Student: The target is the beta-sandwich domain protein of the ATP synthase delta/epsilon subunit from Clostridia.

Target sequence: MKAGGIMENSLHLKIITPNKTFYDGDIDSVIVKTTGGERQILKNRRPFSAEIIEGNIKIKSEKSTELVFSTGGFISSEYENVVILTKMAKNVD

Starting nanobody, numbered sequentially: QVQLVESGGGLAKPGGSLRLSCVATGTISRILTMGWYRQAPGKDRELVAEITYRGKIEYADSVKGRFTISRDDAKNAVYLQMSDLKSEDTAVYYCNILAGFHFLGTLKFGFYWGQGTRVTVSS

Modelled complex:
Amino acid sequence: MKAGGIMENSLHLKIITPNKTFYDGDIDSVIVKTTGGERQILKNRRPFSAEIIEGNIKIKSEKSTELVFSTGGFISSEYENVVILTKMAKNVD
Amino acid sequence: QVQLVESGGGLAKPGGSLRLSCVATGTISRILTMGWYRQAPGKDRELVAEITYRGKIEYADSVKGRFTISRDDAKNAVYLQMSDLKSEDTAVYYCNILAGFHFLGTLKFGFYWGQGTRVTVSS
């Protein structure tokens, strides 16, 4: 057990393409562009799902923010689990 | 659950034709994309053709001009018309869809795969 709140801040994110799992890791939050606007996904929020549009997915961890370009798709979030389904994803430097 | 039933594979000679069909059944609210992938022995699975619900079509370069994808939304079906077949087209062909269904009041989406249909092109 780590001392204190690291366990409280973990979301588990998977970004899945038809051929493979592109991303699989623990994160603090993720920001996506949906058809209904930009949304930030946090731990222990109500279940959420939406169609996402082409753009950057922002993955926030204690140490860094990662950018992943996606051609769009769908996001589903339940409790600490977040799944993004997209045809194509790539890291953005 | 969503179930994909593929048909139309088999043996063909070079220059021949085959038509693949894939029908999605089960509790389906919406299908965003439908498509075909293939995997030859010792190779990675690759996209062959894909069609979105908005009608956008993408083909692998190796099949452009020879293969035609279409979808029938009334039947939840996708087809691949394969013409001018070559030995390099020998592979297991998989139907793939991005589809949604309701589970416990929530709309869930996922990629679904057929079990595959074998296409063999040989002299």
């Amino acid at each position: 057990m780590k001392a204190g709140g690291i366990m409280e801040n973990s979301l588990h994110l998977k970004i899945i393409t038809p051929n493979k799992t592109f991303y699989d890791g623990d994160i603090d939050s993720v920001i996506v562009k949906t058809t209904g606007g930009e949304r930030q996904i946090l731990k222990n929020r109500r279940p959420f799902s939406a169609e996402i549009i082409e753009g950057n997915i922002k993955i926030k961890s204690e140490k860094s923010t990662e950018l992943v370009f996606s051609t769009g798709g769908f996001i589903s979030s339940e409790y600490e689990n977040v799944v993004i389904l997209t045809k194509m994803a790539k890291n953005v430097d | 659950q969503v179930q994909l039933v593929e048909s139309g594979g088999g043996l063909a000679k070079p220059g021949g034709s085959l038509r693949l069909s894939c029908v999605a059944t089960g509790t389906i609210s919406r299908i965003l994309t439908m498509g075909w992938y293939r995997q030859a022995p010792g190779k990675d699975r690759e996209l062959v053709a894909e069609i979105t619900y908005r009608g956008k079509i993408e083909y692998a370069d190796s099949v452009k001009g020879r293969f035609t994808i279409s979808r029938d939304d009334a039947k939840n079906a996708v087809y691949l018309q394969m013409s001018d077949l070559k030995s390099e087209d020998t592979a297991v062909y998989y139907c793939n869809i991005l589809a949604g269904f309701h589970f416990l009041g929530t709309l869930k989406f996922g990629f679904y795969w057929g079990q595959g249909t074998r296409v063999t092109v040989s002299s």

Tutor: The structures and outcomes we discuss are unverified predictions from a structural model, not measurements.

Student: Is the nanobody with F103R and G110A predicted to bind worse than the starting design?

Tutor: No, better, and it becomes the current lead. The start has no reliable placement on the target, whereas this variant settles into one. In CDR3, A110 just grazes target L85 and R103 makes no lasting contact, so these contacts hardly explain the gain.

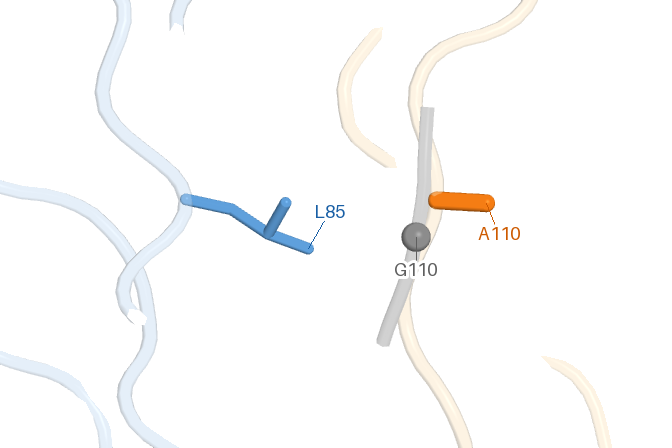
G110A beside target L85, with the old side chain gray, the new one orange and target residues blue. Throughout, dashed lines are the polar contacts of just the one model drawn; the text counts only contacts that most of the models share.

Student: Are G35Q, R54Y and F111L together expected to enhance or reduce affinity?

Tutor: Expected to reduce it greatly, so we keep the lead. There, binder G35 has no steady partner, R54 brushes target E51, and F111 rests on target I16, T17, P18, L85 and T86. The variant loses its defined placement, perhaps because leucine covers less of that largely nonpolar patch.

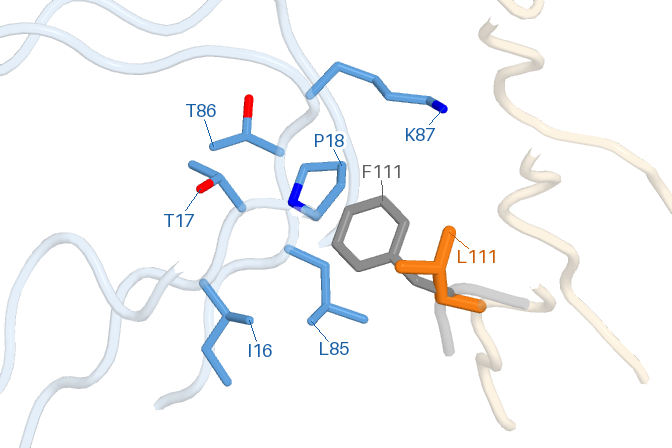
F111L overlaid on the earlier pose, near target I16, P18 and L85.

Student: Does binding get worse or better with T33W and F111T?

Tutor: Much worse, most likely, and the lead stands. The model can no longer place the binder confidently. T33 in CDR1 only skims target K87, so tryptophan might crowd that spot, while a small, polar threonine is probably a poor replacement for the F111 ring.

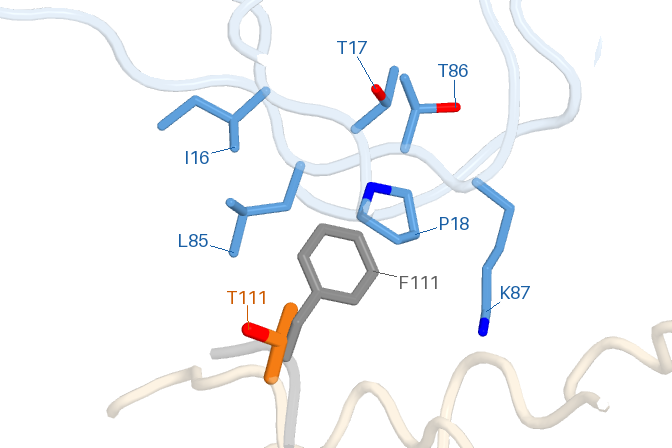
F111T overlaid on the earlier pose, near target I16, P18 and L85.

Student: Would R30Q, L104R and T106F be a step backward?

Tutor: No, a large predicted step forward, and all three enter the current lead. None of these positions had a steady contact. Q30 still has none, but R104 forms a salt bridge with target E78, and F106 lies against target P47 and E78.

Binder L107 also gains backbone hydrogen bonds to target S49 and S76, and binder L98 reaches target F74. Binder R45, N96 and F111 give up contacts with target N19, P18 and T86, respectively. The added charge and ring may together anchor CDR3.

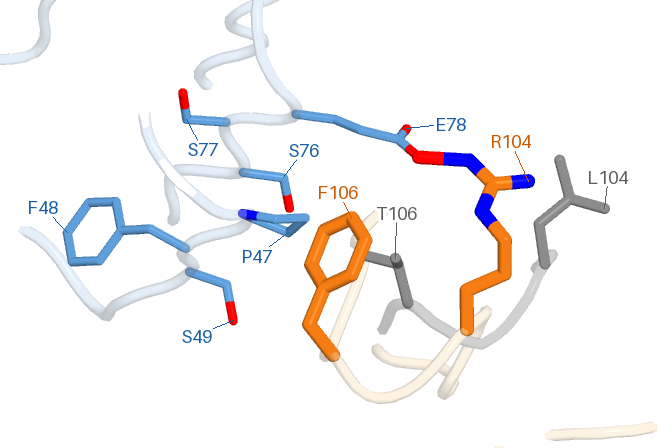
T106F and L104R near target P47 and E78, with the old binder overlaid on the new pose.

Student: Is binding preserved with Y53H and F111L?

Tutor: No, it is predicted to fall sharply, with no dependable pose, so neither is kept. In the lead, Y53 of CDR2 leans on target E51 and hydrogen-bonds to it. The shorter histidine may not reach, and leucine again removes the ring at 111.

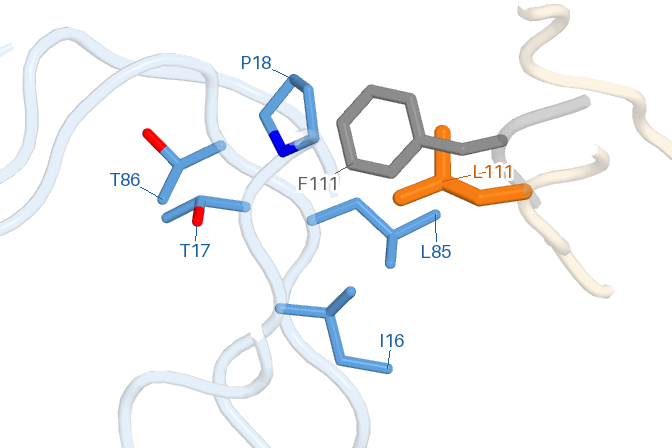
F111L beside target I16, T17, P18, L85 and T86.

Student: Is the variant with R54G and K108F a worse binder than the current lead?

Tutor: Yes, far worse in the model, and it is dropped. Binder R54 forms a salt bridge with target E51, and binder K108 with target E78. Glycine makes no steady contact, and F108 touches target P47, S76 and E78 but has no charge to offer. Binder Y53 also loses its hydrogen bond. These acidic target residues seem to favor positive partners.

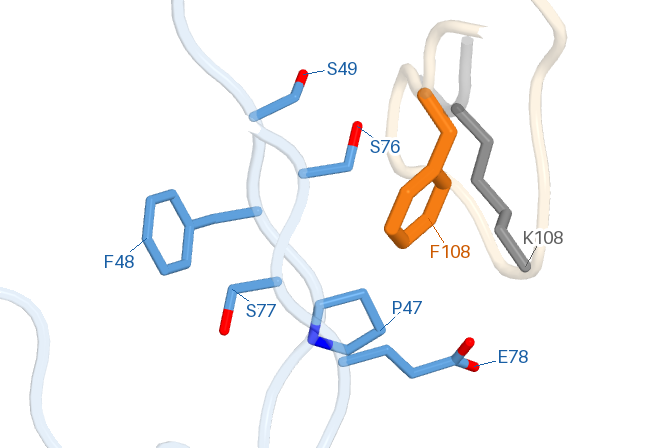
K108F near target P47, S76 and E78.

Student: Should Y53S with T106F reversed to threonine, that is F106T, enhance or reduce affinity?

Tutor: The expectation is a large reduction, so the lead stays. S53 falls away from target E51, and T106 leaves target P47 and barely reaches E78. Binder L107 loses its backbone hydrogen bonds too, suggesting that the ring at 106 helps hold the neighboring backbone against the target strands.

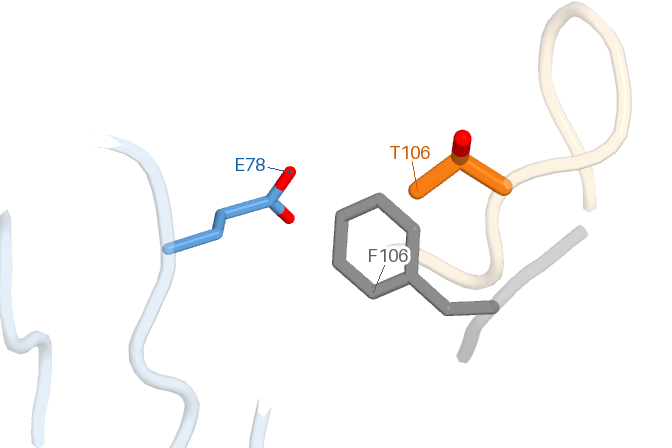
F106T beside target E78, with the old binder overlaid on the new pose.

Student: Do Y53F, K108R and F111W make binding worse or better?

Tutor: Most likely much worse, and none is retained. R108 keeps the salt bridge to target E78. F53, lacking the tyrosine hydroxyl, disengages from target E51. W111 stays on target P18 and L85 but trades I16 and T17 for K87. The missing hydroxyl is a plausible cause, though other contacts shift as well.

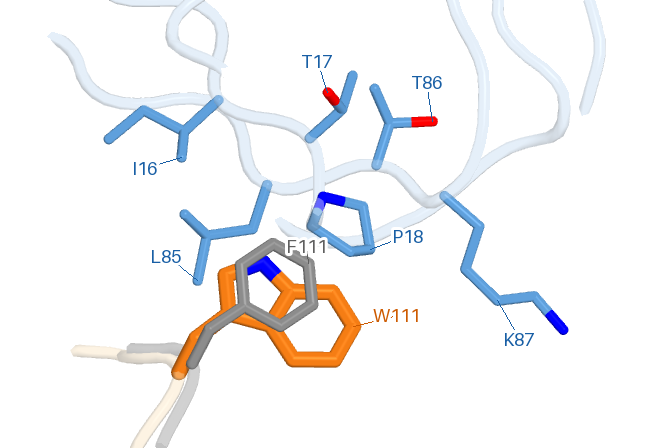
F111W among target I16, T17, P18, L85 and K87.

Student: Would Y53E and L98G set the binder back?

Tutor: Yes, predicted binding worsens severely and the pose becomes uncertain, so the lead holds. Glutamate at 53 would put a negative charge by target E51. Glycine at 98 removes the CDR3 leucine that sits against target F74 and L85. Either could be costly.

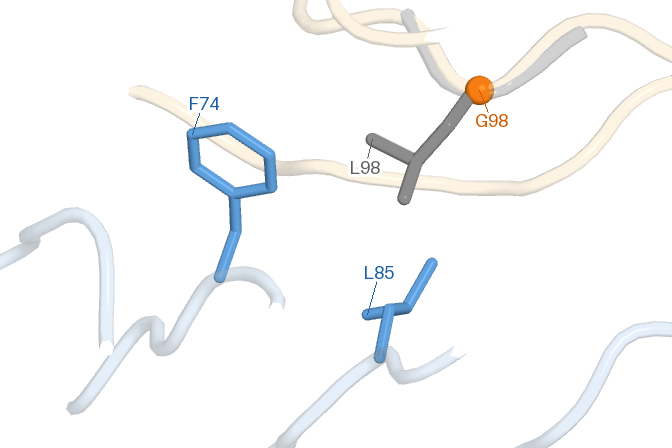
L98G overlaid on the earlier pose, beside target F74 and L85.

Student: Does binding survive R54K and L98F?

Tutor: No, it is modelled as much weaker, without a trustworthy pose, and both are discarded. Lysine keeps the charge but may not reproduce arginine's reach toward target E51. Phenylalanine stays hydrophobic but may be too bulky against target F74 and L85.

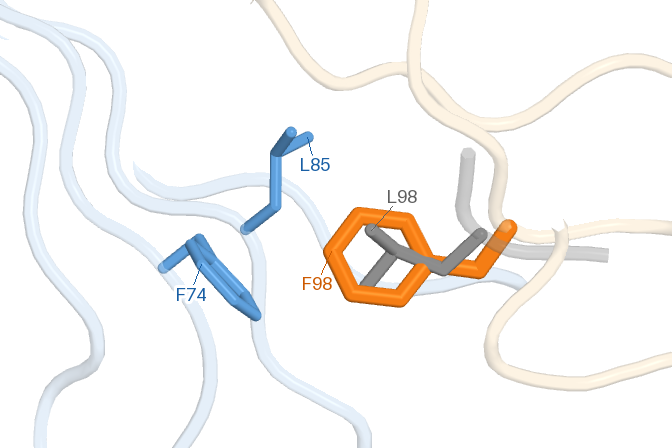
L98F beside target F74 and L85.

Student: Does the variant with L98F and L107K bind worse than the current lead?

Tutor: Yes, the prediction is far worse, again with no settled placement, and the lead remains. L107 bonds to target S49 and S76 through its backbone, which lysine could also do in principle. That casts suspicion on L98F, although a new charge at 107 might disturb the loop.

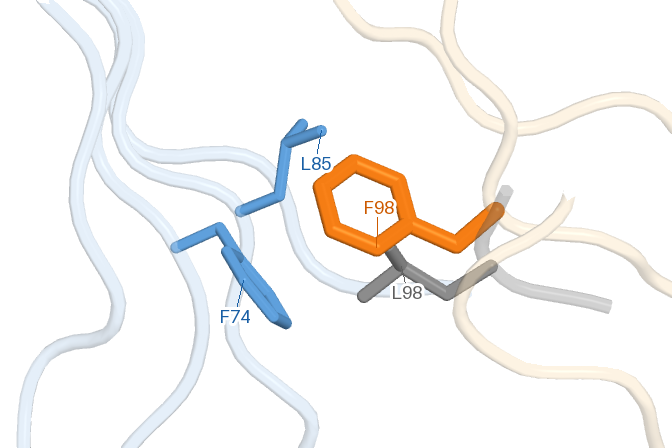
L98F next to target F74 and L85.

Student: Are L32M and A110W expected to raise or lower affinity?

Tutor: Expected to do neither, so the lead is unchanged. M32 in CDR1 sits on target F74 as leucine does. W110 rests on target I16, where alanine only grazed L85. However, binder F109 loses target I75 and L85, and binder L107 loses its bond to target S76, so gains and losses may cancel.

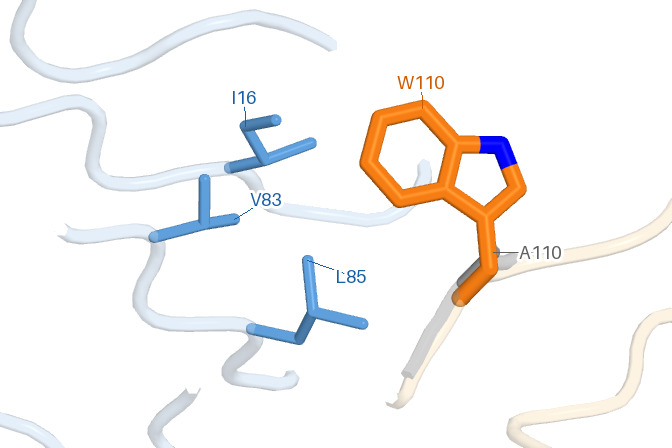
A110W near target I16, V83 and L85.

Student: Does binding get worse or better with F106P and F109R?

Tutor: Much worse, most likely, with no credible pose, so we leave both behind. Proline removes the ring from target P47 and E78 and constrains the backbone. F109 covers target S49, F74, I75 and L85, a mostly greasy surface that probably suits arginine poorly.

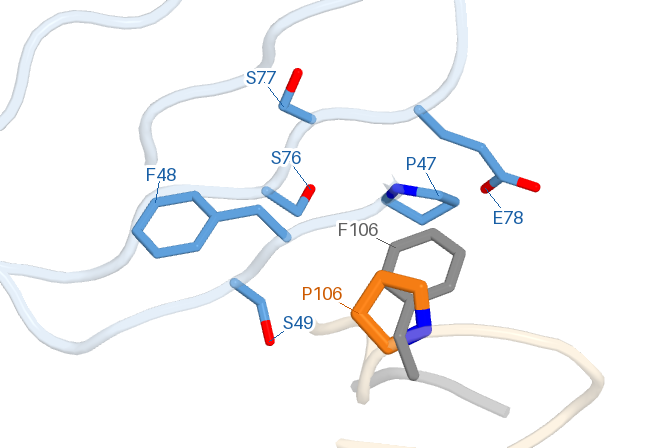
F106P near target P47, F48, S49 and E78.

Student: Would L98R and F111L be a step backward?

Tutor: Yes, a large one in predicted binding, and the lead stays. The binder has no clear placement. Both original side chains touch target L85, so adding a charge at one and shrinking the other plausibly undermines a shared hydrophobic patch.

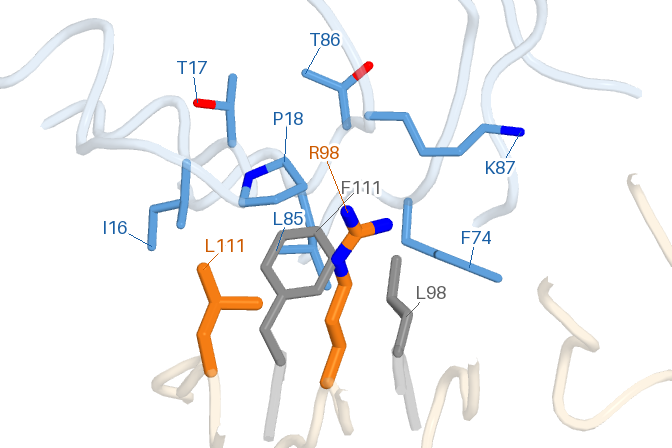
F111L and L98R near target I16, P18, F74 and L85.

Student: Is binding preserved with G100S and L107F?

Tutor: Preserved and improved, the model predicts, making this the current lead. Like glycine, S100 has no steady target contact. F107 keeps the backbone hydrogen bond to target S49, though not to S76. Nearby, binder F106 gains target F48 and F109 gains target S76, while framework R45 recovers its backbone bond to target N19. The benefit may be indirect, through a better-seated loop.

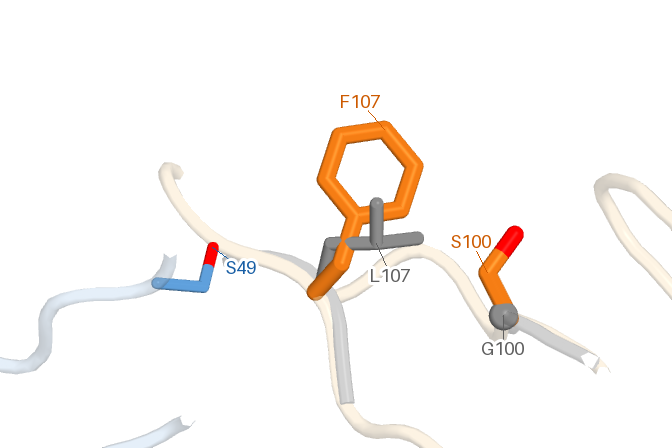
L107F and G100S, shown with target S49.

Student: Is the variant with Q30E and Y53S worse than the current lead?

Tutor: Yes, it is predicted to be worse, and is set aside. Position 30 has no steady contact either way, while serine at 53 loses the hydrogen bond to target E51. That points toward the tyrosine, although the added charge at 30 could contribute.

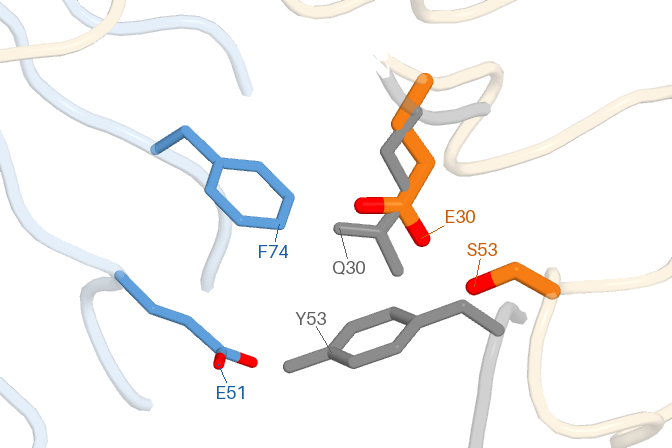
Y53S and Q30E near target E51 and F74.

Student: Would you expect R54N and F111V to enhance or reduce affinity?

Tutor: To reduce it greatly, so the lead stands. No convincing pose remains. Neutral asparagine cannot keep the salt bridge to target E51, and valine is probably too small to span target I16, T17, P18 and L85.

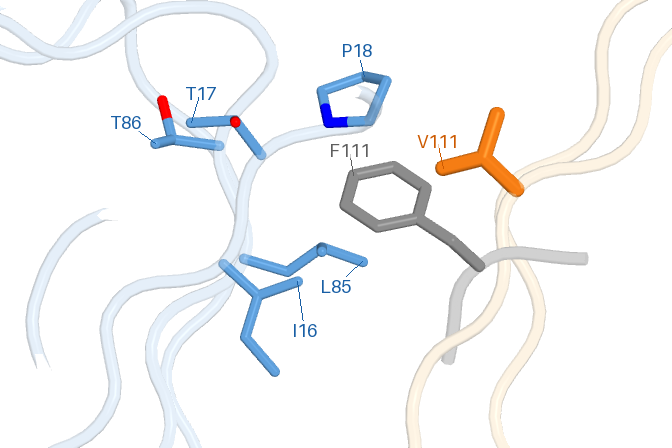
F111V beside target I16, T17, P18 and L85.

Student: Does binding get worse or better with E50W and F111W?

Tutor: Most likely neither, and they are not adopted. W50 in CDR2 still lies against target K87 but forfeits the salt bridge, and binder R45 loses its bond to target N19. W111 keeps the phenylalanine's contacts, extends to target T86 and K87, and hydrogen-bonds to the backbone of target I16, which may compensate. Tryptophan can apparently fit here, so its earlier poor showing may owe more to the accompanying substitutions.

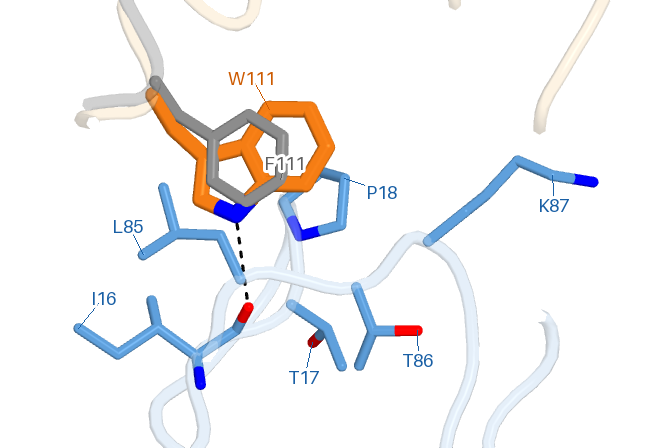
F111W among target I16, T17, P18, L85, T86 and K87.

Student: Which design is best overall, and what does this target want?

Tutor: The best carries R30Q, G100S, F103R, L104R, T106F, L107F and G110A. It has a confidently modelled interface and is predicted to bind far better than the start.

Final sequence: QVQLVESGGGLAKPGGSLRLSCVATGTISQILTMGWYRQAPGKDRELVAEITYRGKIEYADSVKGRFTISRDDAKNAVYLQMSDLKSEDTAVYYCNILASFHRRGFFKFAFYWGQGTRVTVSS

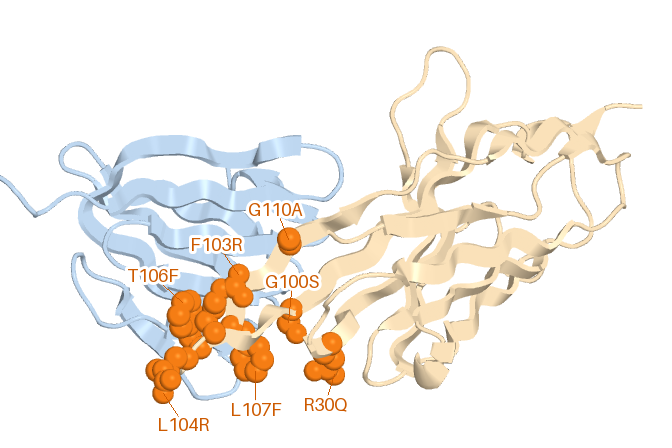
The whole final complex, with the target pale blue, the binder pale orange and side chains that differ from the start as orange spheres.

Tutor: The predictions favor hydrophobic cover over target I16, P18, F74, I75 and L85, supplied by binder L98, F109 and a large aromatic at 111. Binder L32 adds to the cover on target F74, and framework Y37 and W113 rest on target P18. They also favor a ring at binder 106 against target P47 and F48, beside the backbone bond from 107 to target S49.

Around that core, they favor complementary polar partners: binder Y53 and R54 for target E51, binder K108 for target E78, and binder E50 and E58 for target K87. Binder R104 arrives with the largest gain, but its salt bridge is not a steady feature of the final interface.

They disfavor shrinking binder 106 or 111, replacing L98, putting charge into the hydrophobic patch, and losing the Y53 hydroxyl or the R54 arginine. Because substitutions always come in groups here, each single-position preference remains an inference.